Minibinder design against a helix-turn-helix transcriptional regulator

Target, a helix-turn-helix transcriptional regulator: MDDIWETLGRERVATPFASGCASRVVLDHVTSKWGVLVMVALAEEPRRWGELRRRIEGISEKMLAQTLRALEADGFVLRESHGTVPPRVDYSLTPLGHELAAVLVPLVRWVGDNVHRTSLPLARAS

Starting binder: PNLTEAERFEQLADEYADGLEIPTLAVIEETGDYSDSDESIRRIDARAEALFYAYVRREYRKKYGQ

Predicted complex (target, then binder):
Amino acid sequence: MDDIWETLGRERVATPFASGCASRVVLDHVTSKWGVLVMVALAEEPRRWGELRRRIEGISEKMLAQTLRALEADGFVLRESHGTVPPRVDYSLTPLGHELAAVLVPLVRWVGDNVHRTSLPLARAS
Amino acid sequence: PNLTEAERFEQLADEYADGLEIPTLAVIEETGDYSDSDESIRRIDARAEALFYAYVRREYRKKYGQ
Repeated sequence: MDDIWETLGRERVATPFASGCASRVVLDHVTSKWGVLVMVALAEEPRRWGELRRRIEGISEKMLAQTLRALEADGFVLRESHGTVPPRVDYSLTPLGHELAAVLVPLVRWVGDNVHRTSLPLARAS
Repeated sequence: PNLTEAERFEQLADEYADGLEIPTLAVIEETGDYSDSDESIRRIDARAEALFYAYVRREYRKKYGQ
């Protein structure tokens, strides 16, 4: 227990394990409860607010707004407000966001392929 | 077209629905409530929805009620 990171030959992977660093902040945003799903949904195609909300079942308006704001601030999501009446806002991935999505999609796929091997149903028995 | 009042309001609300994100984010920032608890989510969403429909009612009056 005392040496949680012994597996790296006593070298530390310092960036994601240091609290308060930029890598940690970005990692928290992209691995948030909804962040991965937003990234994956936008990798499929650009979407307006209502389309994105319908694509991600169970997400609240509050959580969608917070998630999009964080991903936009990190440079992964582009929010384009058109000067029409009524307003039209389109969300899409930046080039950097597409690079990240290319990493996240395999993660989501692995989970779907392997969920049956997890102990999740047993953990809910208590 | 000769739409009923209810149909005109619904059409206007639908046209504005994709902008609901803006009221929700503003409510979050105003209250400082960044919790992901169910209670916080329901409270923020309800207030944002109320503000959205209040906004649409004002836009409706401007367009049809002079």

All structures and binding effects here were computed, not measured, and may be mistaken.

1. D18E lengthened a binder residue in helix 1 that formed a salt bridge with target Arg48. Predicted affinity came back about flat, and the starting design remained the baseline. Glu18 kept the bridge and reached target Arg54 and Gly50, but also lay near target Glu51, whose like charge may have cancelled the gain.

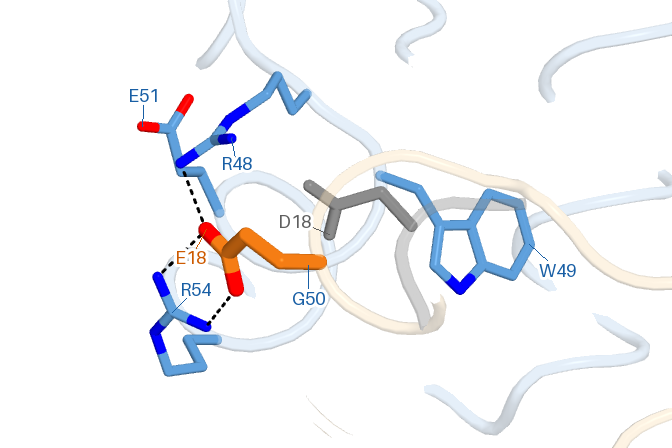
D18E near target Arg48, Gly50, Glu51 and Arg54, with the old side chain gray, the new one orange and target residues blue. Here and below, any dashes link polar atoms that lie close in one sampled model; some don't hold up in repeat predictions, and the text doesn't count them.

2. L25M and E29Y changed helix 1, where Leu25 rested against target Arg69 and Glu29 had no stable contact. Predicted affinity afterward stood far above the baseline, and both edits were carried forward. Met25 packed against target Ala65, while Tyr29 found no steady partner. Binder Asp36 and Ser40 gained hydrogen bonds to target Gln66 and Lys62, respectively. Flexible methionine may have seated the helix better, though neither edit was tested alone.

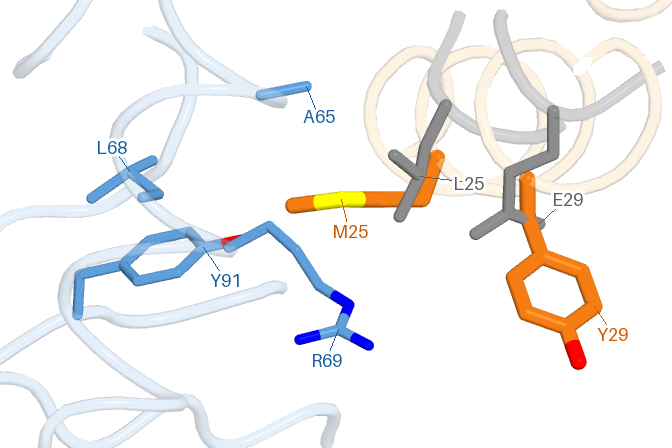
L25M and E29Y with target Ala65, Leu68, Arg69 and Tyr91.

3. I22K, D36S and D45S came together. Ile22 had grazed target Arg79, Pro87 and Val89; Asp36, in the loop, had contacted target Met63 and Gln66; and Asp45, in helix 2, had hydrogen-bonded to the backbone of target Lys62. Carrying these edits, the binder was predicted to interact far more weakly than the baseline, and they were dropped. No reliable pose emerged. Adding a lysine while removing two acids plausibly suited this basic surface poorly.

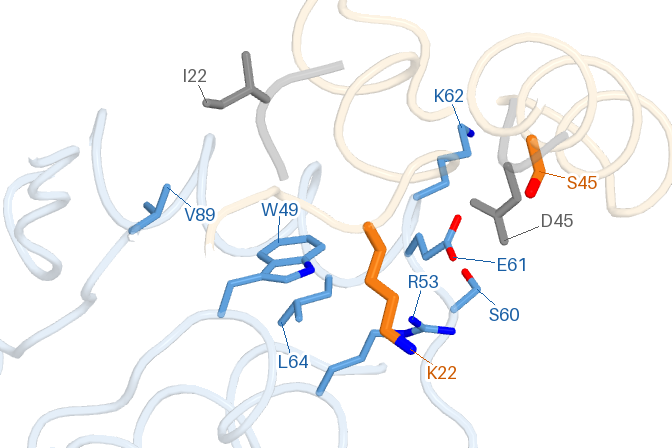
I22K and D45S overlaid on the baseline pose, with target Trp49, Glu61, Lys62 and Val89.

4. I44R replaced a helix 2 residue that lay against target Lys62. Modelled target engagement was greatly reduced, so Ile44 stayed. The variant could not be placed with confidence. Isoleucine probably suited the hydrocarbon stem of that lysine, whereas arginine brought extra length and a like charge.

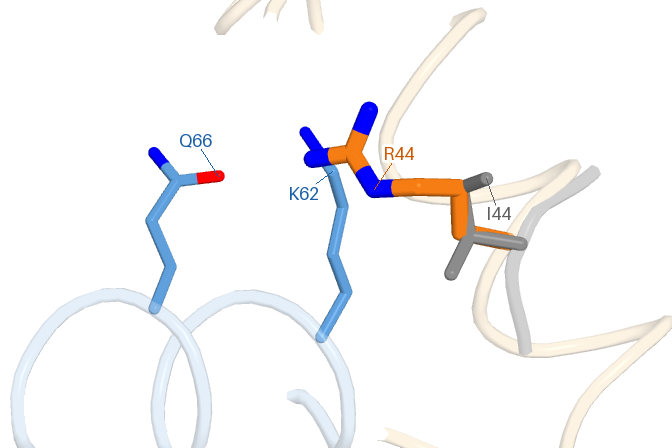
I44R overlaid on the baseline pose, with target Lys62 and Gln66.

5. D18R and E21Y replaced two helix 1 acids. Asp18 had paired with target Arg48, while Glu21 had bridged to target Arg79, hydrogen-bonded to target Tyr91 and packed against target Trp49 and Val89. Introducing the pair was predicted to lower binding sharply, and it was discarded. The bound arrangement was uncertain, but losing two salt bridges was a likely cause.

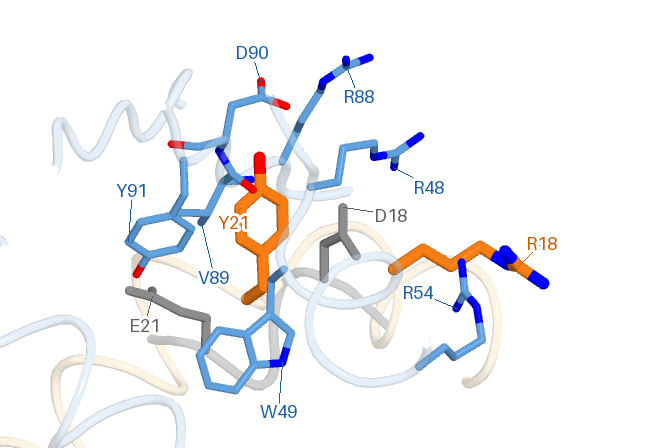
D18R and E21Y overlaid on the baseline pose, with target Arg48, Trp49, Val89 and Tyr91.

6. D14E, D36P and E49R spanned both helices and the loop. Asp14 had no lasting contact, Asp36 touched target Met63 and Gln66, and Glu49 sat near the like charge of target Glu61. Predicted affinity came back far down, and the baseline was kept. There was no dependable pose to inspect. Proline may have distorted the loop and removed its side-chain hydrogen bond, although this round could not separate the edits.

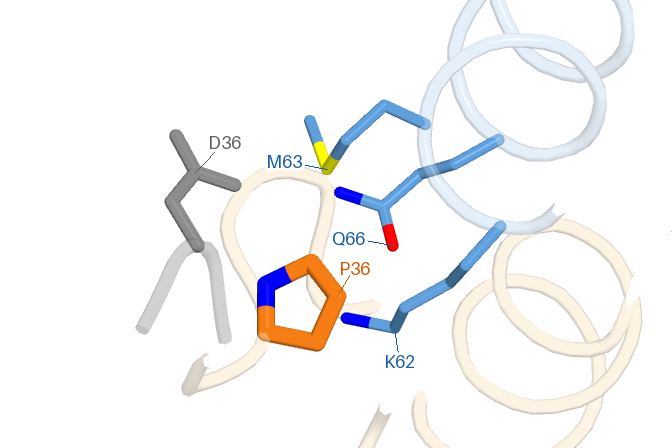
D36P overlaid on the baseline pose, with target Lys62, Met63 and Gln66.

7. A17E altered a helix 1 residue that only brushed target Trp49. Computed affinity after the edit stood above the baseline, and it was adopted. Glu17 packed against target Gly50 and formed a salt bridge with target Arg54, while binder Asp18 and Tyr34 gained hydrogen bonds. The longer, acidic side chain apparently exploited a charge beyond alanine's reach.

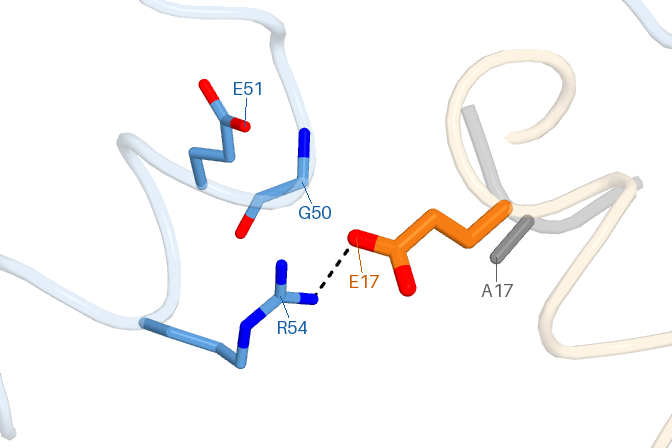
A17E with target Gly50, Glu51 and Arg54.

8. D18W and D36L made two acidic positions hydrophobic. Asp18 had bridged to target Arg48 and hydrogen-bonded to the target backbone at Gly50 and Val89; Asp36 had hydrogen-bonded to target Gln66. Carrying both, the binder formed a much weaker modelled interaction, and neither was kept. No pose was trustworthy, but greasy bulk presumably could not replace those polar contacts.

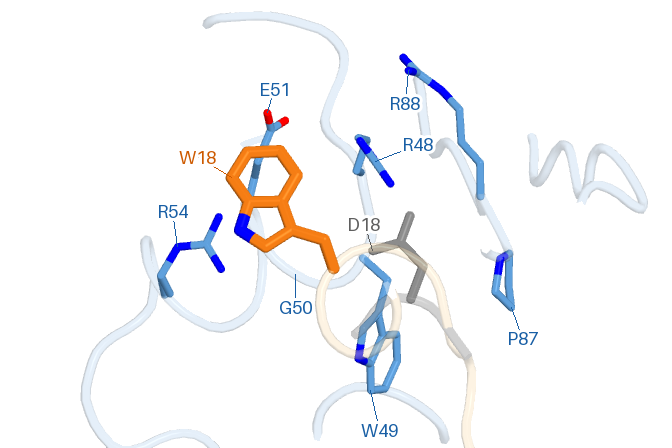
D18W overlaid on the baseline pose, with target Arg48, Trp49, Gly50 and Arg88.

9. E15Q, E49W and E59R replaced three glutamates. Glu15 and Glu59 had skimmed target Pro86 and Val85, respectively, and Glu49 had lain against target Glu61. Predicted engagement was reduced, and the edits were set aside. Trp49 hydrogen-bonded to target Glu61, Gln15 and Arg59 stayed peripheral, and binder Glu17 lost its packing against target Gly50. These contacts did not clearly explain the decline, though reduced negative charge may have contributed.

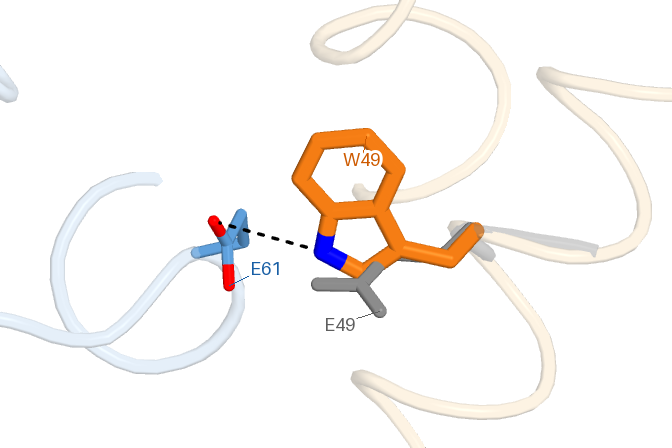
E49W with target Glu61.

10. E21P, Y34D and I41A were combined. Glu21 had bonded to target Arg79 and Tyr91, loop residue Tyr34 to target Gln66 and Arg69, and Ile41 in helix 2 had leaned on target Met63. Introducing the set lowered predicted binding greatly, and it was dropped. No credible pose resulted. Proline could have both bent helix 1 and removed a salt bridge, while the other edits shortened packing side chains.

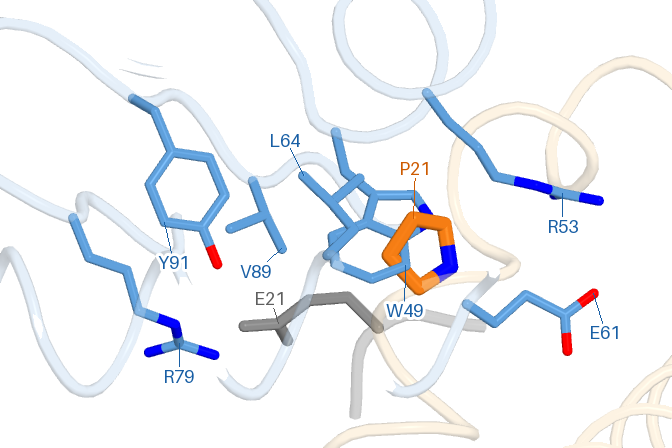
E21P overlaid on the baseline pose, with target Trp49, Arg79, Val89 and Tyr91.

11. I22A and I41T shrank two isoleucines, the first in faint contact with target Arg79 and the second against target Met63. Predicted affinity registered as roughly unchanged, so the baseline stood. Ala22 had no steady contact, Thr41 packed against target Lys62, and binder Asp33 lost a backbone hydrogen bond to that lysine. Neither isoleucine seemed essential in this design.

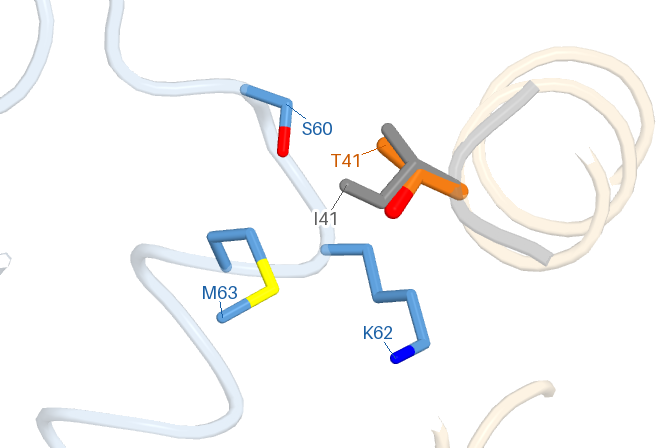
I41T with target Ser60, Lys62 and Met63.

12. Y16V, E17F and I44E changed three contact residues. Tyr16 had covered target Val85, Pro86 and Pro87, Glu17 had paired with target Arg54, and Ile44 had flanked target Lys62. Expected affinity afterward stood far below the baseline, and the set was rejected. The binder's placement was unresolved. Losing the aromatic ring, the salt bridge or the nonpolar packing could each have contributed.

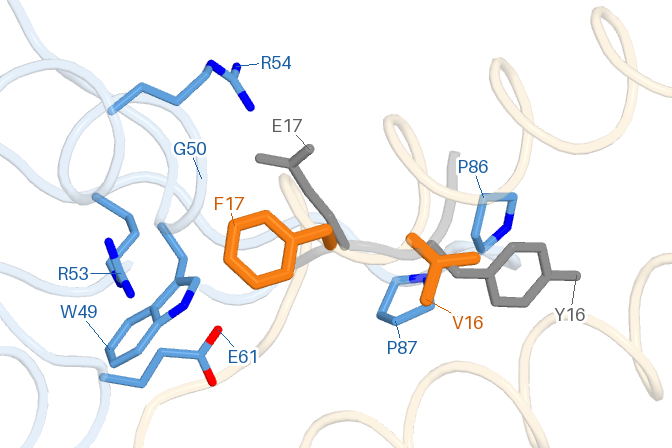
Y16V and E17F with target Gly50, Arg54, Pro86 and Pro87.

13. E49R, now alone, reversed the binder's charge beside target Glu61. Carrying it, the binder formed a predicted interaction that about matched the baseline, which was retained. Arg49 bridged to target Glu61 but approached target Arg53, perhaps trading one repulsion for another. This suggested that the loss in round 6 owed more to D36P or D14E.

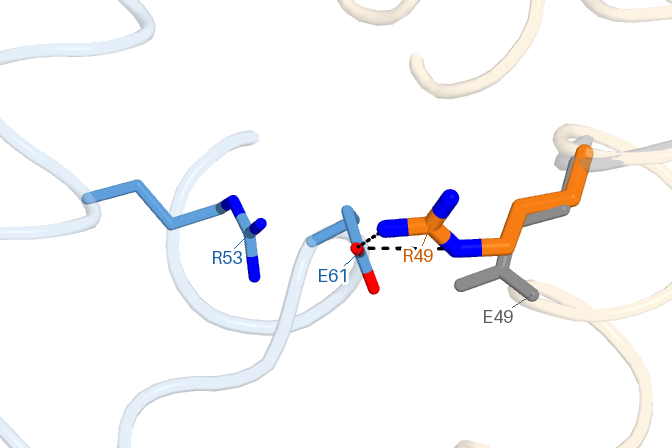
E49R with target Arg53 and Glu61.

14. D18S and G19Q changed neighbours in helix 1. Asp18 had held target Arg48 and nearby backbone, while Gly19 had scarcely reached target Pro87. Computed engagement was reduced, and the pair was not kept. Both new residues hydrogen-bonded to the backbone of target Pro87, but the salt bridge vanished and binder Tyr16, Glu21 and Thr24 each lost some packing. The new bonds apparently did not repay those losses.

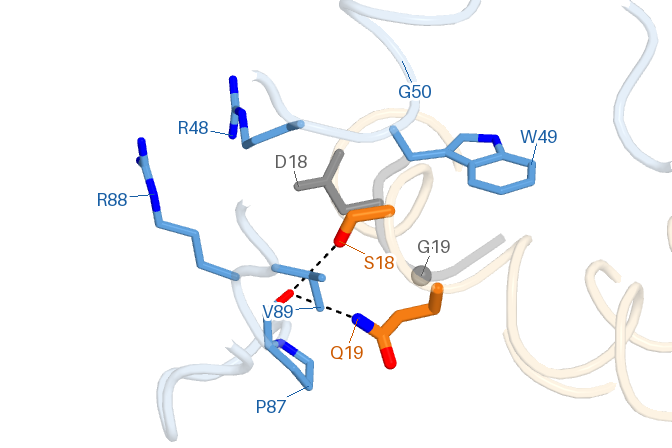
D18S and G19Q with target Arg48, Pro87 and Val89.

15. I41N, I44F and Y55H edited helix 2 residues that packed against target Met63, Lys62 and Pro87, respectively. Introducing them was predicted to lower binding steeply, and all were discarded. Asn41 shifted to target Ser60, Phe44 stayed against target Lys62, and His55 made no stable contact. Hydrogen bonds were both gained and lost elsewhere, so poorer packing was a plausible cause, with no single edit implicated.

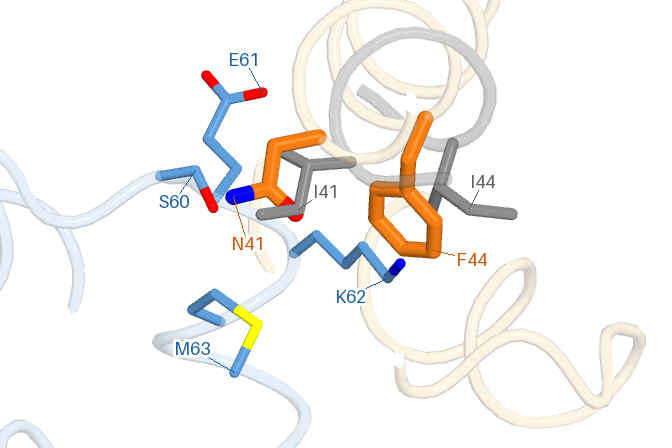
I41N and I44F with target Ser60, Lys62 and Met63.

16. P23I, Y29E and E49R came together. Pro23 in helix 1 had no steady partner, Tyr29 only grazed target Arg69, and Glu49 lay against target Glu61. Predicted affinity afterward stood above the baseline, and all three were adopted. Glu29, the starting residue restored, bridged to target Arg69, Arg49 bridged to target Glu61, and binder Glu17 gained a bridge to target Arg53. Ile23 made no steady contact, but removing proline may have regularized the helix. Since E49R alone had been neutral, the gain probably required at least one of its companions.

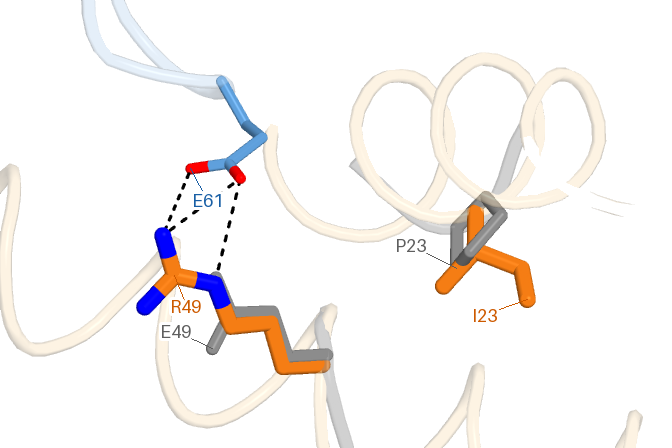
E49R and P23I with target Glu61.

17. Y16L and I22V trimmed two helix 1 residues, Tyr16 lying across target Val85, Pro86 and Pro87 and Ile22 now resting against target Val89. Carrying both, the binder was modelled to interact more weakly, and the baseline held. Leu16 reached only target Pro86, and Val22 made just glancing contacts. A broad ring likely covered the proline-rich target loop better, though the edits were not separated.

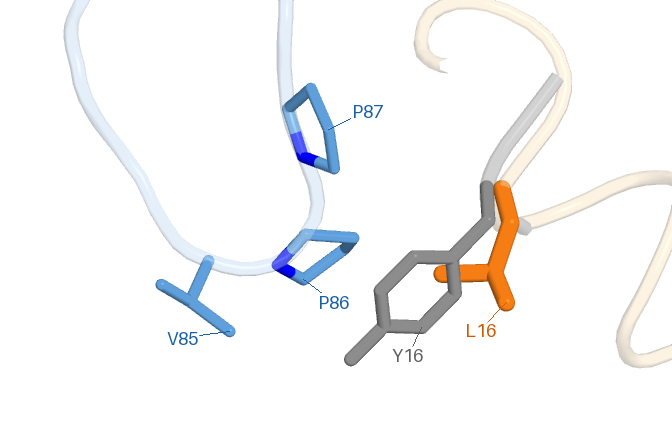
Y16L with target Val85, Pro86 and Pro87.

18. E15V and I28S changed helix 1, where Glu15 brushed target Pro86 and Pro87 and Ile28 pressed against target Lys62. Predicted engagement was reduced, and both were dropped. Val15 packed against target Pro86, but Ser28 hardly reached the lysine, and binder Thr24 and Tyr34 each lost a contact. Lost packing or lost negative charge may have outweighed what valine added.

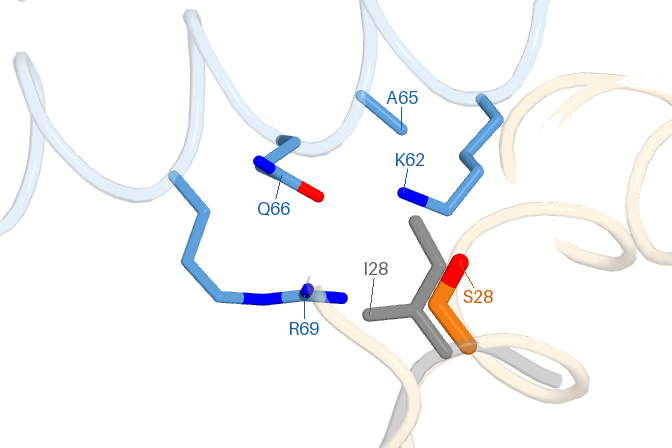
I28S with target Lys62, Ala65, Gln66 and Arg69.

19. D18K and L20T replaced Asp18, which bonded to target Arg48 and the backbone of target Val89, and Leu20, which touched target Glu61. Introducing them was expected to lower binding greatly, and they were rejected. No convincing pose was found. Lysine beside target Arg48 probably turned attraction into repulsion, consistent with round 5, although L20T may also have mattered.

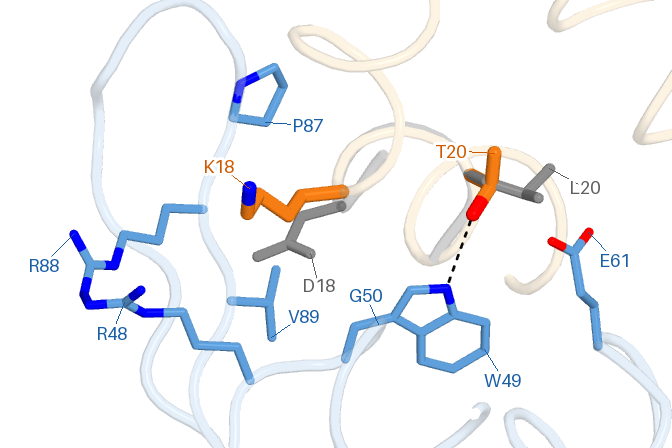
D18K and L20T overlaid on the baseline pose, with target Arg48, Glu61, Arg88 and Val89.

The best design came from round 16. It differed from the start by A17E, P23I, L25M and E49R, had a confidently modelled interface, and was predicted to bind far better.

Final binder: PNLTEAERFEQLADEYEDGLEIITMAVIEETGDYSDSDESIRRIDARARALFYAYVRREYRKKYGQ

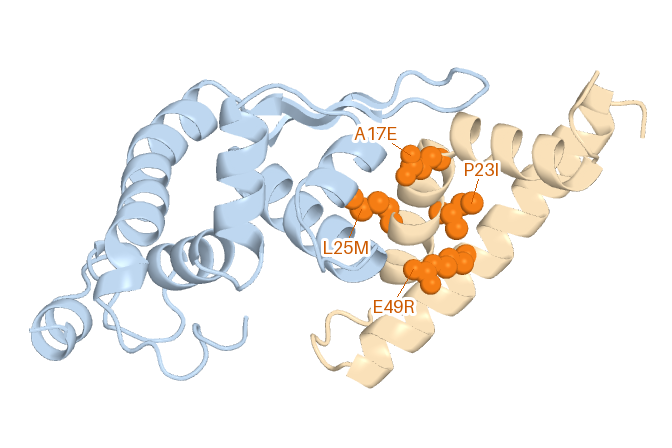
The final complex, with the target pale blue, the binder pale orange and side chains that differ from the start as orange spheres.

Overall, the predictions favored a first helix that presented acids to the target's arginines: binder Glu17 to Arg53 and Arg54, Asp18 to Arg48, Glu21 to Arg79, and Glu29 to Arg69. Glutamate also served at position 18, but every variant without an acid there fared worse, always alongside other edits. Binder Arg49 complemented target Glu61, though it gave no predicted gain alone.

For packing, the predictions favored an aromatic ring at binder position 16 over target Val85 to Pro87, methionine at 25 against target Ala65, and isoleucines at 28 and 44 around target Lys62. They also favored keeping binder Tyr34 and Asp36, which hydrogen-bonded to target Arg69 and Gln66, respectively. Binder positions 22 and 41 tolerated alanine and threonine. Most of these preferences rested on combined edits. The changes to avoid were positive charge at 18 or 44, proline at contact positions 21 or 36, and smaller side chains at 16 or 28.